Client: The target is a thioredoxin family protein from Phycisphaerae.

Target sequence: MLPQSLRTTIPALLLMVTSCTTSKHIAFLGFDGCPNTPELRKRLVEAEPSLQIHDVDLLSLESSDYRLGWGAPTILVDNEDLFGVQPAKNGNASCRNWSGGLPSVEDIRKAIRRTP

Starting minibinder: QSFLGRQFAKQRKLFSPEDYEKFERAMANQLRELKKRKIELAAVTDRQVEEIVSSVIANDPMKDDVDEALKRRIINAIKEVAAEAKAEKLRQQQ

The two are predicted to dock like this:
């Protein structure tokens, strides 16, 4: 096996170059019983109209799903809260506390553009 | 405001903040179970509410914080929401 470097180097490098461009995975956690759900989704769409949004209904999650720990509504980027809030460990809240108000369209847009 | 949103707002006024959190969790898990069984909230029977809510609480970490009196209040509140869902569906069919 004298010219081994040619087989290993070239195919692997080509596959690595042509391997996927990964995009952010945007999930929207929603629950119809939470009054902020439709307004936050509207703001998310307004912030990035071309964004592919993966809607997650909290009613469809198993009781042990860690995403229940944020409640609804919540925007996740690659399974982390857009604004860096950690999920509650016991996962029992259905509605997220937005008592300080929902983020603005511009806050959402800036936050999305800052994520890797 | 959605039907569920109105019902949750109503129940929030009837429970202390701590007890409302337990109601909200029990109601959410009831709704998940109904969806799994393909039972509409407007069609759920009182017996099914009793069965499902009791099971949801018994299998949840909150069980140690829900005595029989609170459990009964939660069940009755969910039965009321189900009755309102039935009434709402009937109004929409007229």
């Amino acid at each position: 096996m004298l010219p081994q470097s040619l087989r290993t180097t070239i195919p692997a490098l080509l596959l690595m170059v042509t391997s996927c461009t990964t995009s952010k995975h945007i999930a929207f956690l929603g629950f119809d019983g939470c009054p902020n759900t439709p307004e936050l989704r509207k703001r998310l769409v307004e912030a990035e109209p071309s964004l592919q949004i993966h809607d997650v209904d909290l009613l469809s999650l198993e009781s042990s799903d860690y995403r229940l720990g944020w409640g609804a509504p919540t925007i996740l980027v690659d399974n982390e809260d857009l604004f860096g809030v950690q999920p509650a460990k016991n996962g029992n809240a259905s509605c997220r506390n937005w008592s300080g108000g929902l983020p603005s369209v511009e806050d959402i847009r800036k936050a999305i553009r800052r994520t890797p | 405001q959605s039907f569920l949103g109105r019902q949750f707002a109503k129940q929030r006024k009837l429970f202390s903040p701590e007890d409302y959190e337990k109601f909200e969790r029990a109601m959410a898990n009831q709704l998940r179970e109904l969806k799994k069984r393909k039972i509409e909230l407007a069609a759920v029977t009182d017996r099914q509410v009793e069965e499902i809510v009791s099971s949801v609480i018994a299998n949840d970490p909150m069980k140690d914080d829900v005595d029989e009196a609170l459990k009964r209040r939660i069940i009755n509140a969910i039965k009321e929401v189900a009755a309102e869902a039935k009434a709402e569906k009937l109004r929409q069919q007229q």

Consultant: Every structure and binding outcome here is a computer prediction, not a measurement.

Client: Are the binder edits L4→A and R25→T predicted to compromise binding relative to the starting design?

Consultant: Yes, severely, so the starting design remains the current lead. In it, L4 on the binder's first helix rests against target D32, while R25 on the second helix lies against target N92 and hydrogen-bonds to the backbone of target G91. With both side chains shortened, no reliable bound arrangement emerges. Losing those contacts is a plausible cause, but this design cannot separate the two edits.

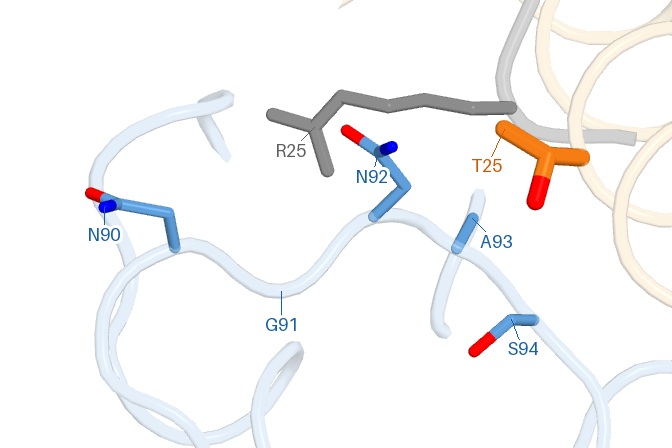
Binder edit R25→T, with the old side chain in gray, the new one in orange and target residues N90 to S94 in blue. These views use one predicted model apiece and draw its polar contacts as dashes; a bond that most other predictions lack is treated as absent in the text.

Client: Is it correct to say that the R72→K design outperforms the current lead in predicted binding?

Consultant: No, the two are on par, and the edit is dropped. Position 72 sits on the binder's fourth helix, where neither positive side chain keeps contact with the target. A hydrogen bond appears elsewhere, between binder N29 and target N92, without any evident benefit.

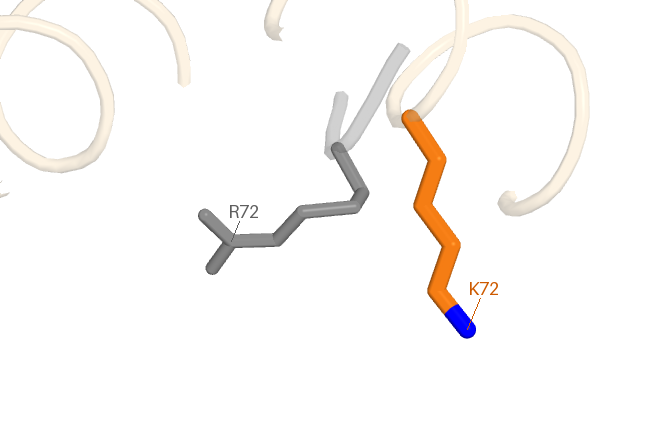
Binder edit R72→K, with no target residue near enough to show.

Client: Does the F8→V design lose predicted affinity for the target?

Consultant: Yes, a great deal, so F8 stays. Its ring extends from the binder's first helix to cover target F31 and G33, and with valine there is no convincing model of the complex. Glycine leaves its backbone open to a flat ring, and a neighbouring phenylalanine offers aromatic contact. Valine is hydrophobic too, but probably too short to span that surface.

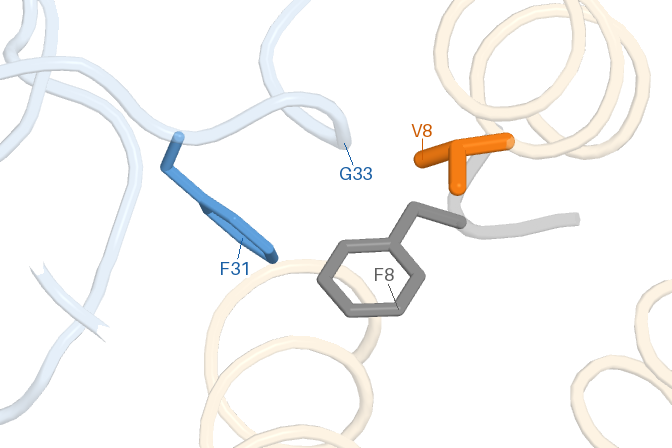
Binder edit F8→V beside target F31 and G33.

Client: Is the binder expected to bind better with Q11→R and A69→K?

Consultant: No, about the same, and neither edit is kept. They add positive charge to the first and fourth helices, at positions with no lasting target contact before or after. Binder K35 picks up a contact with target L59 while binder E24 loses one with target S94, with no apparent net effect.

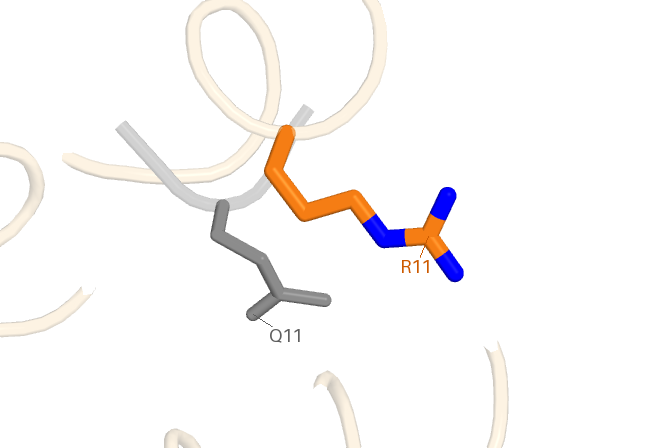
Binder edit Q11→R, with no target residue within drawing distance.

Client: Tell me whether the design with R47→E and K63→R gains or loses predicted affinity.

Consultant: Neither; computed affinity is essentially unchanged, and the current lead stands. The first edit reverses a charge on the binder's third helix, and the second preserves one in a loop. Neither position engages the target in either form, which may be why even a charge reversal makes so little difference.

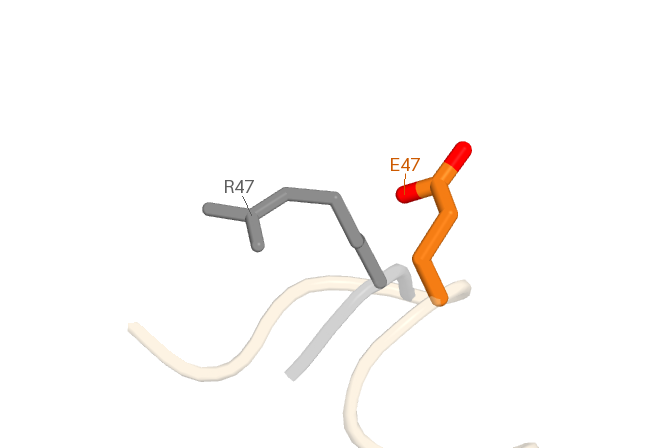
Binder edit R47→E, with no target residue close enough to appear.

Client: Would A28→I together with K63→L help or hurt the modelled interaction?

Consultant: Help, by a wide margin, and this design becomes the current lead. On the binder's second helix, A28 reaches only target F31, whereas isoleucine also reaches target A93 and S94. Binder S2, L4 and K35 gain close contacts with target D32, F31 and L59 respectively, though binder E24 loses target S94.

The larger, branched side chain probably fills space that alanine leaves empty. Loop position 63 has no steady target contact as lysine or leucine, so I28 is the likelier contributor, but neither edit is assessed alone. Both carry forward.

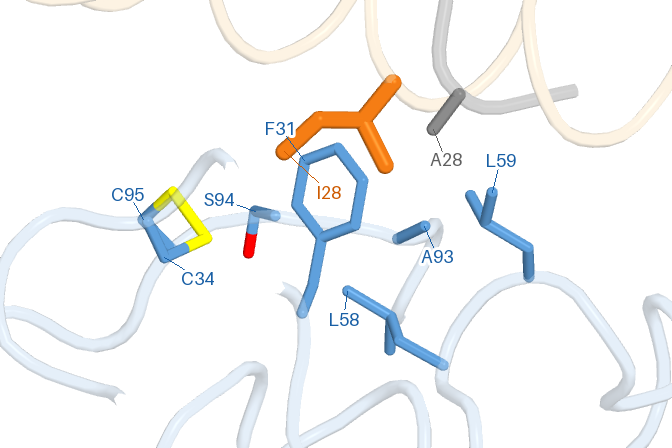
Binder edit A28→I among target F31, C34, L58, L59, A93, S94 and C95.

Client: Does R12→K compromise predicted binding relative to the current lead?

Consultant: No, it matches the lead, which keeps R12. That arginine, on the binder's first helix, only grazes target P35, and lysine makes no persistent contact. So marginal a touch appears to contribute little.

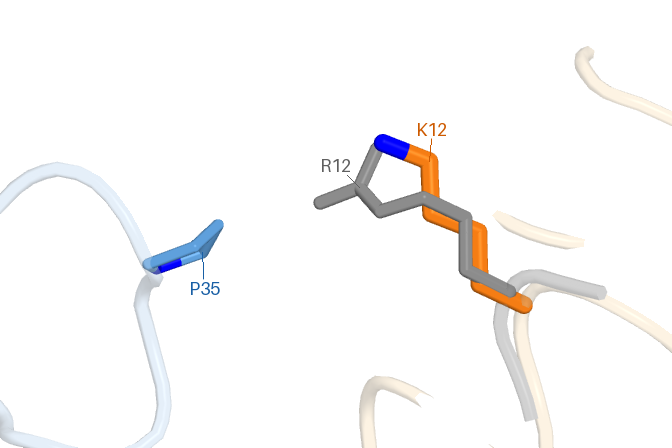
Binder edit R12→K near target P35.

Client: Would it be correct to expect the F8→H design to outperform the current lead?

Consultant: No, its predicted binding is far poorer, and the edit is discarded. Binder F8 lies across target F31 and G33, but with histidine the model finds no dependable placement for the binder. Histidine retains a flat ring, though a smaller and more polar one. Taken with the valine result, this suggests that the site needs both size and hydrophobicity.

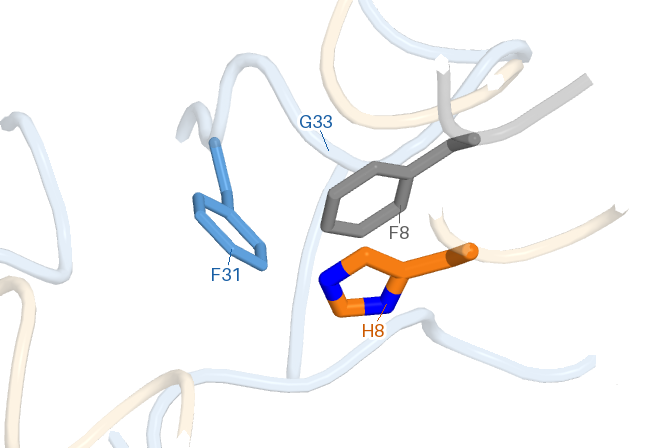
Binder edit F8→H beside target F31 and G33.

Client: Does the K22→H design lose affinity in the predictions?

Consultant: No, it gains predicted affinity and takes over as the current lead. Position 22 is on the binder's second helix, but neither lysine nor histidine holds a contact with the target. The contacts do not explain this gain.

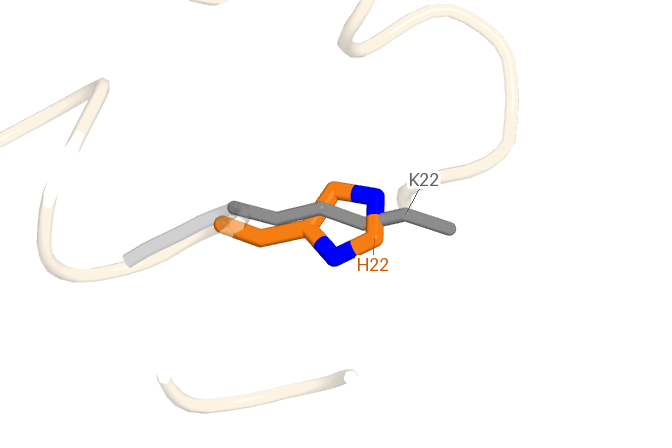
Binder edit K22→H, with no target residue near enough to show.

Client: Does the binder bind better in the model with S2→K and D60→Y?

Consultant: No, much worse, so both edits are set aside. Both positions are in binder loops: in the current lead, S2 nestles against target D32, and D60 hydrogen-bonds to target N92. The edited binder has no trustworthy bound position. Lysine might seem a natural partner for aspartate, but it may be too long here, and tyrosine may be unable to reproduce the compact bond to N92. Either edit, or both, could be responsible.

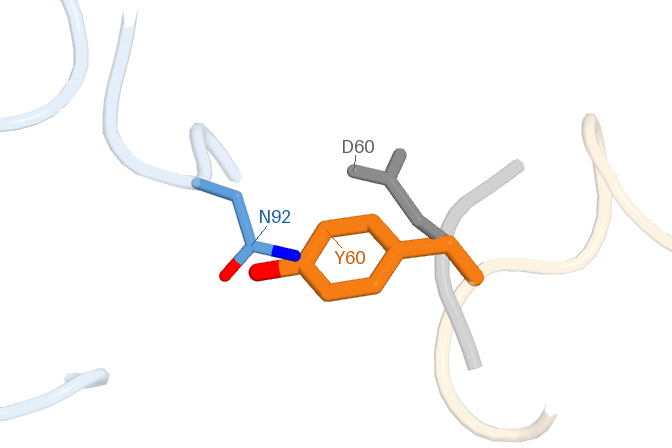
Binder edit D60→Y near target N92, with the variant laid onto the earlier design's pose.

Client: Tell me whether the N29→S design is predicted to gain or lose affinity.

Consultant: It loses predicted affinity heavily, and N29 stays. In the current lead, this second-helix asparagine fits against target N92 and A93 and hydrogen-bonds to the A93 backbone. Serine merely brushes N92, presumably because it is too short to make the same bond.

Other contacts shift too. Binder R32 loses target L59, binder S2 trades its snug fit against target D32 for a bond to that residue's backbone, and binder R25 bonds to the backbone of target N90. The new bonds evidently do not compensate.

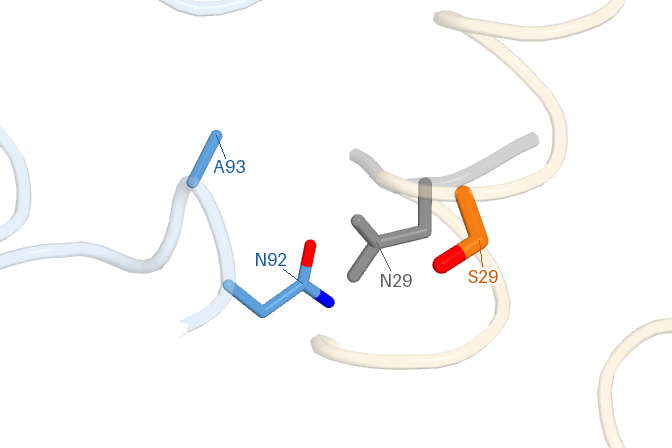
Binder edit N29→S beside target N92 and A93.

Client: Would N29→V help or hurt the predicted interaction?

Consultant: Hurt, though less than serine does, and the current lead is unchanged. Valine is near asparagine in size, but its side chain cannot hydrogen-bond, and it keeps none of the contacts with target N92 and A93. Together, the two replacements suggest that binder position 29 needs a polar group with enough reach to meet the target backbone.

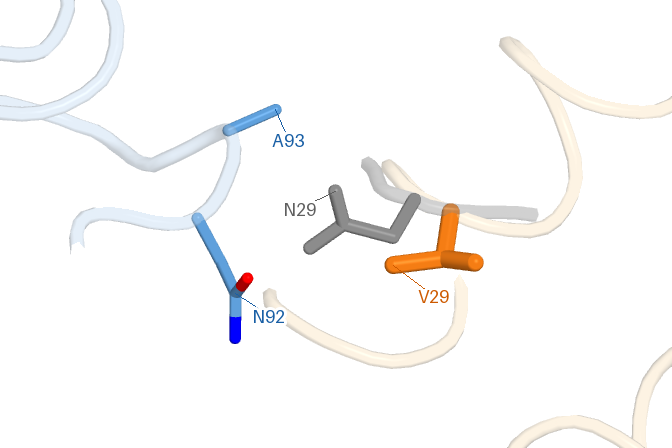
Binder edit N29→V beside target N92 and A93.

Client: Is R32→T expected to compromise binding relative to the current lead?

Consultant: Yes, it weakens predicted binding, so R32 is retained. From the binder's second helix, arginine stretches along target L59, L68 and A93 and hydrogen-bonds to the backbone of target L61. Threonine only skims L59 and A93, and binder N29 also loses its close fit against target N92 and A93. Arginine seems to suit this site because its long carbon stem can lie on the leucines while its polar tip reaches the backbone.

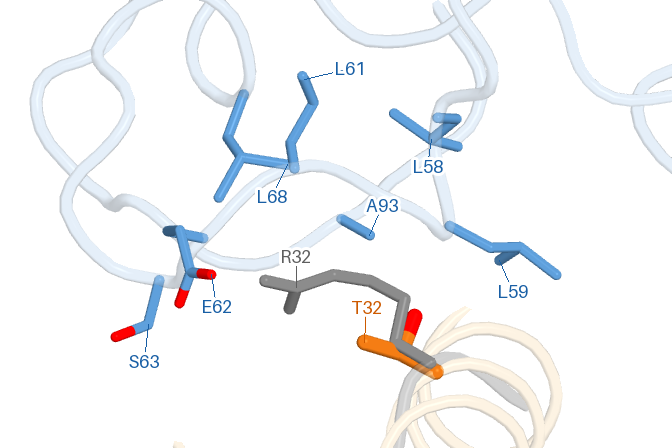
Binder edit R32→T among target L58, L59, L61, E62, S63, L68 and A93.

Client: Is it correct to say that the S2→A design beats the current lead in computed binding?

Consultant: No, it falls far short and is not kept. Serine in this binder loop sits against target D32, whereas alanine makes no stable contact. The edit removes only a hydroxyl, so that small polar group probably matters beside the aspartate, although the current lead shows no steady hydrogen bond between them.

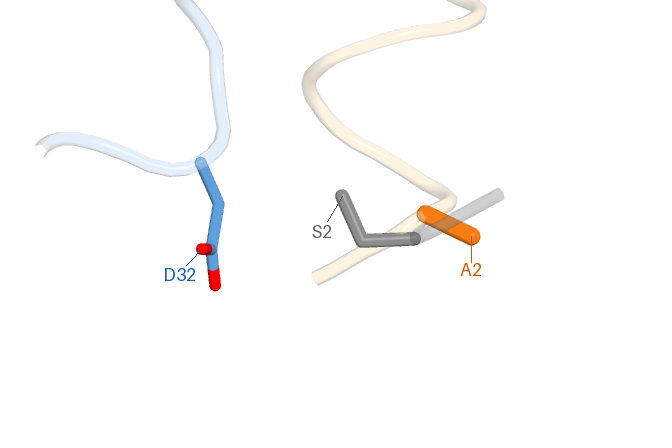
Binder edit S2→A beside target D32.

Client: Does the I28→W design lose modelled affinity for the target?

Consultant: Yes, the predicted loss is large, and I28 stays. Tryptophan keeps isoleucine's contacts with target F31, A93 and S94 and adds target C34, L58, L59 and A72. However, binder L4 loses target F31, and binder N29 loses both its contact with target N92 and its bond to the backbone of target A93. The bulky ring may overfill the site and displace its neighbours. Touching more of the target does not necessarily mean fitting it better.

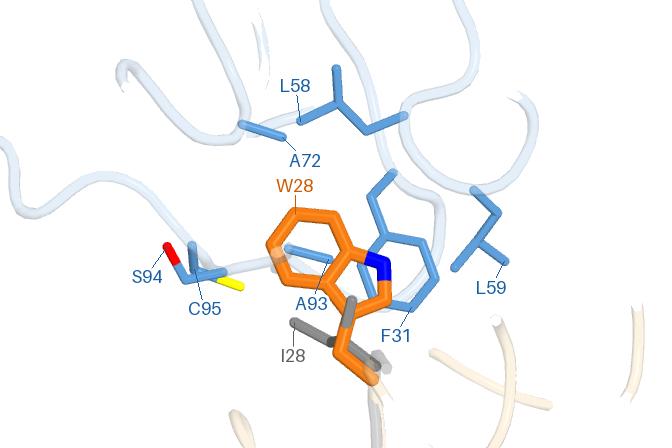
Binder edit I28→W among target F31, L58, L59, A72, A93, S94 and C95.

Client: Is binding predicted to be better with R25→T alone?

Consultant: No, about the same, so the current lead keeps R25. Arginine here leans on target N92, while threonine just grazes target A93, and binder N29 loses its close fit against A93. This tolerance points toward L4→A as the damaging half of the first design. That remains an inference, because the lead has changed since then and the two edits might also act together.

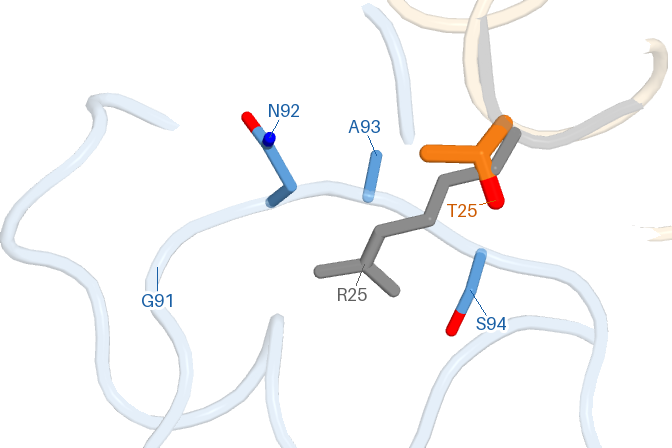
Binder edit R25→T near target G91, N92, A93 and S94.

Client: Would G5→Q with P61→S help or hurt the computed interaction?

Consultant: Neither, really, and they are not carried forward. G5 on the binder's first helix makes only glancing contact with target D32 and G33. Glutamine settles against D32 and hydrogen-bonds to its backbone, while binder loop position 61 has no steady contact either way. The cost of ordering a flexible side chain and stripping its water may cancel the new bond's value, or losing the proline may offset a gain.

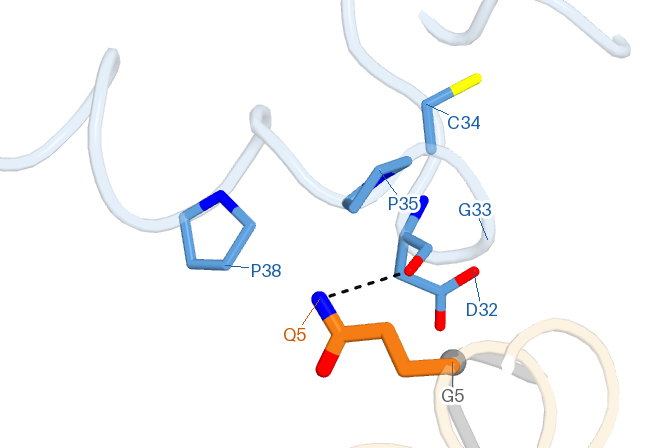
Binder edit G5→Q near target D32, G33, C34, P35 and P38.

Client: Does S2→Y compromise modelled binding compared with the current lead?

Consultant: Yes, greatly, so S2 remains. Tyrosine hardly meets target D32, where serine fits closely. Binder L4 shifts from target F31 to D32, binder E24 loses target C95, and binder N29 loses its contact with target N92. Tyrosine has a hydroxyl, but carries it on a large ring. With alanine also faring poorly, the position seems to need a side chain that is both small and polar.

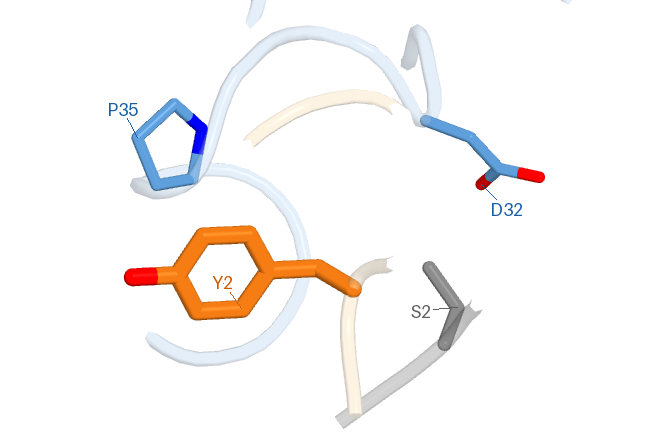
Binder edit S2→Y near target D32 and P35.

Client: Is it correct to say that the Q30→F design outperforms the current lead in predicted binding?

Consultant: Yes, it outperforms the lead and replaces it. Position 30 is on the binder's second helix, but neither glutamine nor phenylalanine has a sustained target contact, so the contacts offer no explanation. The ring might steady the binder's own fold, though that is conjecture.

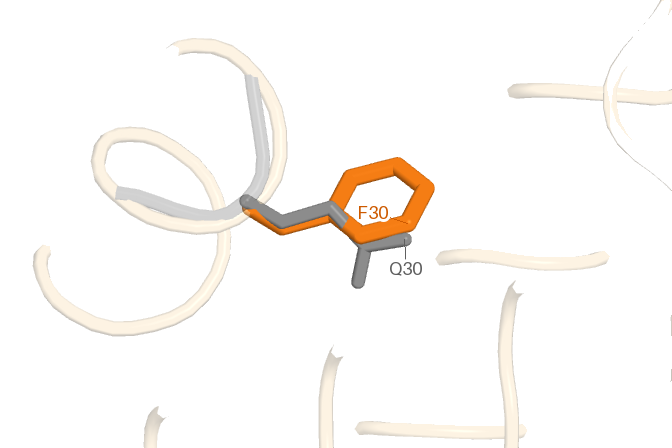
Binder edit Q30→F, with no target residue close enough to appear.

Client: Which design comes out best overall?

Consultant: The one carrying K22→H, A28→I, Q30→F and K63→L. Its predicted binding is far better than that of the starting design, and its interface is modelled with confidence.

Final sequence: QSFLGRQFAKQRKLFSPEDYEHFERAMINFLRELKKRKIELAAVTDRQVEEIVSSVIANDPMLDDVDEALKRRIINAIKEVAAEAKAEKLRQQQ

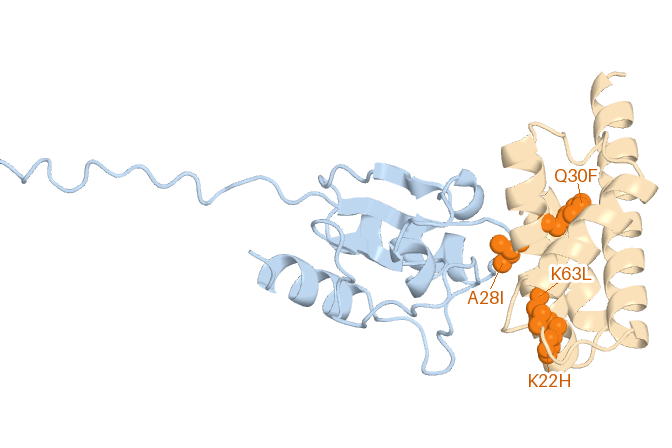
The whole final complex, with the target in pale blue, the binder in pale orange and the side chains that differ from the start as orange spheres.

Client: What does this target want from a binder?

Consultant: The predictions favor a hydrophobic centre around target F31, supplied by binder L4, F8, I28 and L31, with L31 also meeting target L59. Position 8 does best with a large nonpolar ring. Position 28 appears to suit a medium, branched side chain, although isoleucine's gain comes paired with K63→L.

Around that centre, they favor polar side chains of suitable length. Binder S2 fits against target D32, binder N29 bonds to the backbone of target A93, and binder R32 lies along target L59 and L68 while bonding to target N92 and the L61 backbone. The final model also has a salt bridge from binder K35 to target D57, a hydrogen bond from binder D60 to target N92, and binder E24 against target C95, though no design isolates their value. Binder H22 and F30 each improve predicted binding without steady target contact.

The predictions argue against shrinking binder position 8 or making it polar, crowding position 28 with tryptophan, replacing N29 with serine or valine, shortening R32, and either removing the hydroxyl of S2 or adding bulk there. The charge changes at binder positions 11, 47 and 69 bring no evident gain, and extra contacts are a poor trade when they dislodge those already made with target F31, N92 and A93.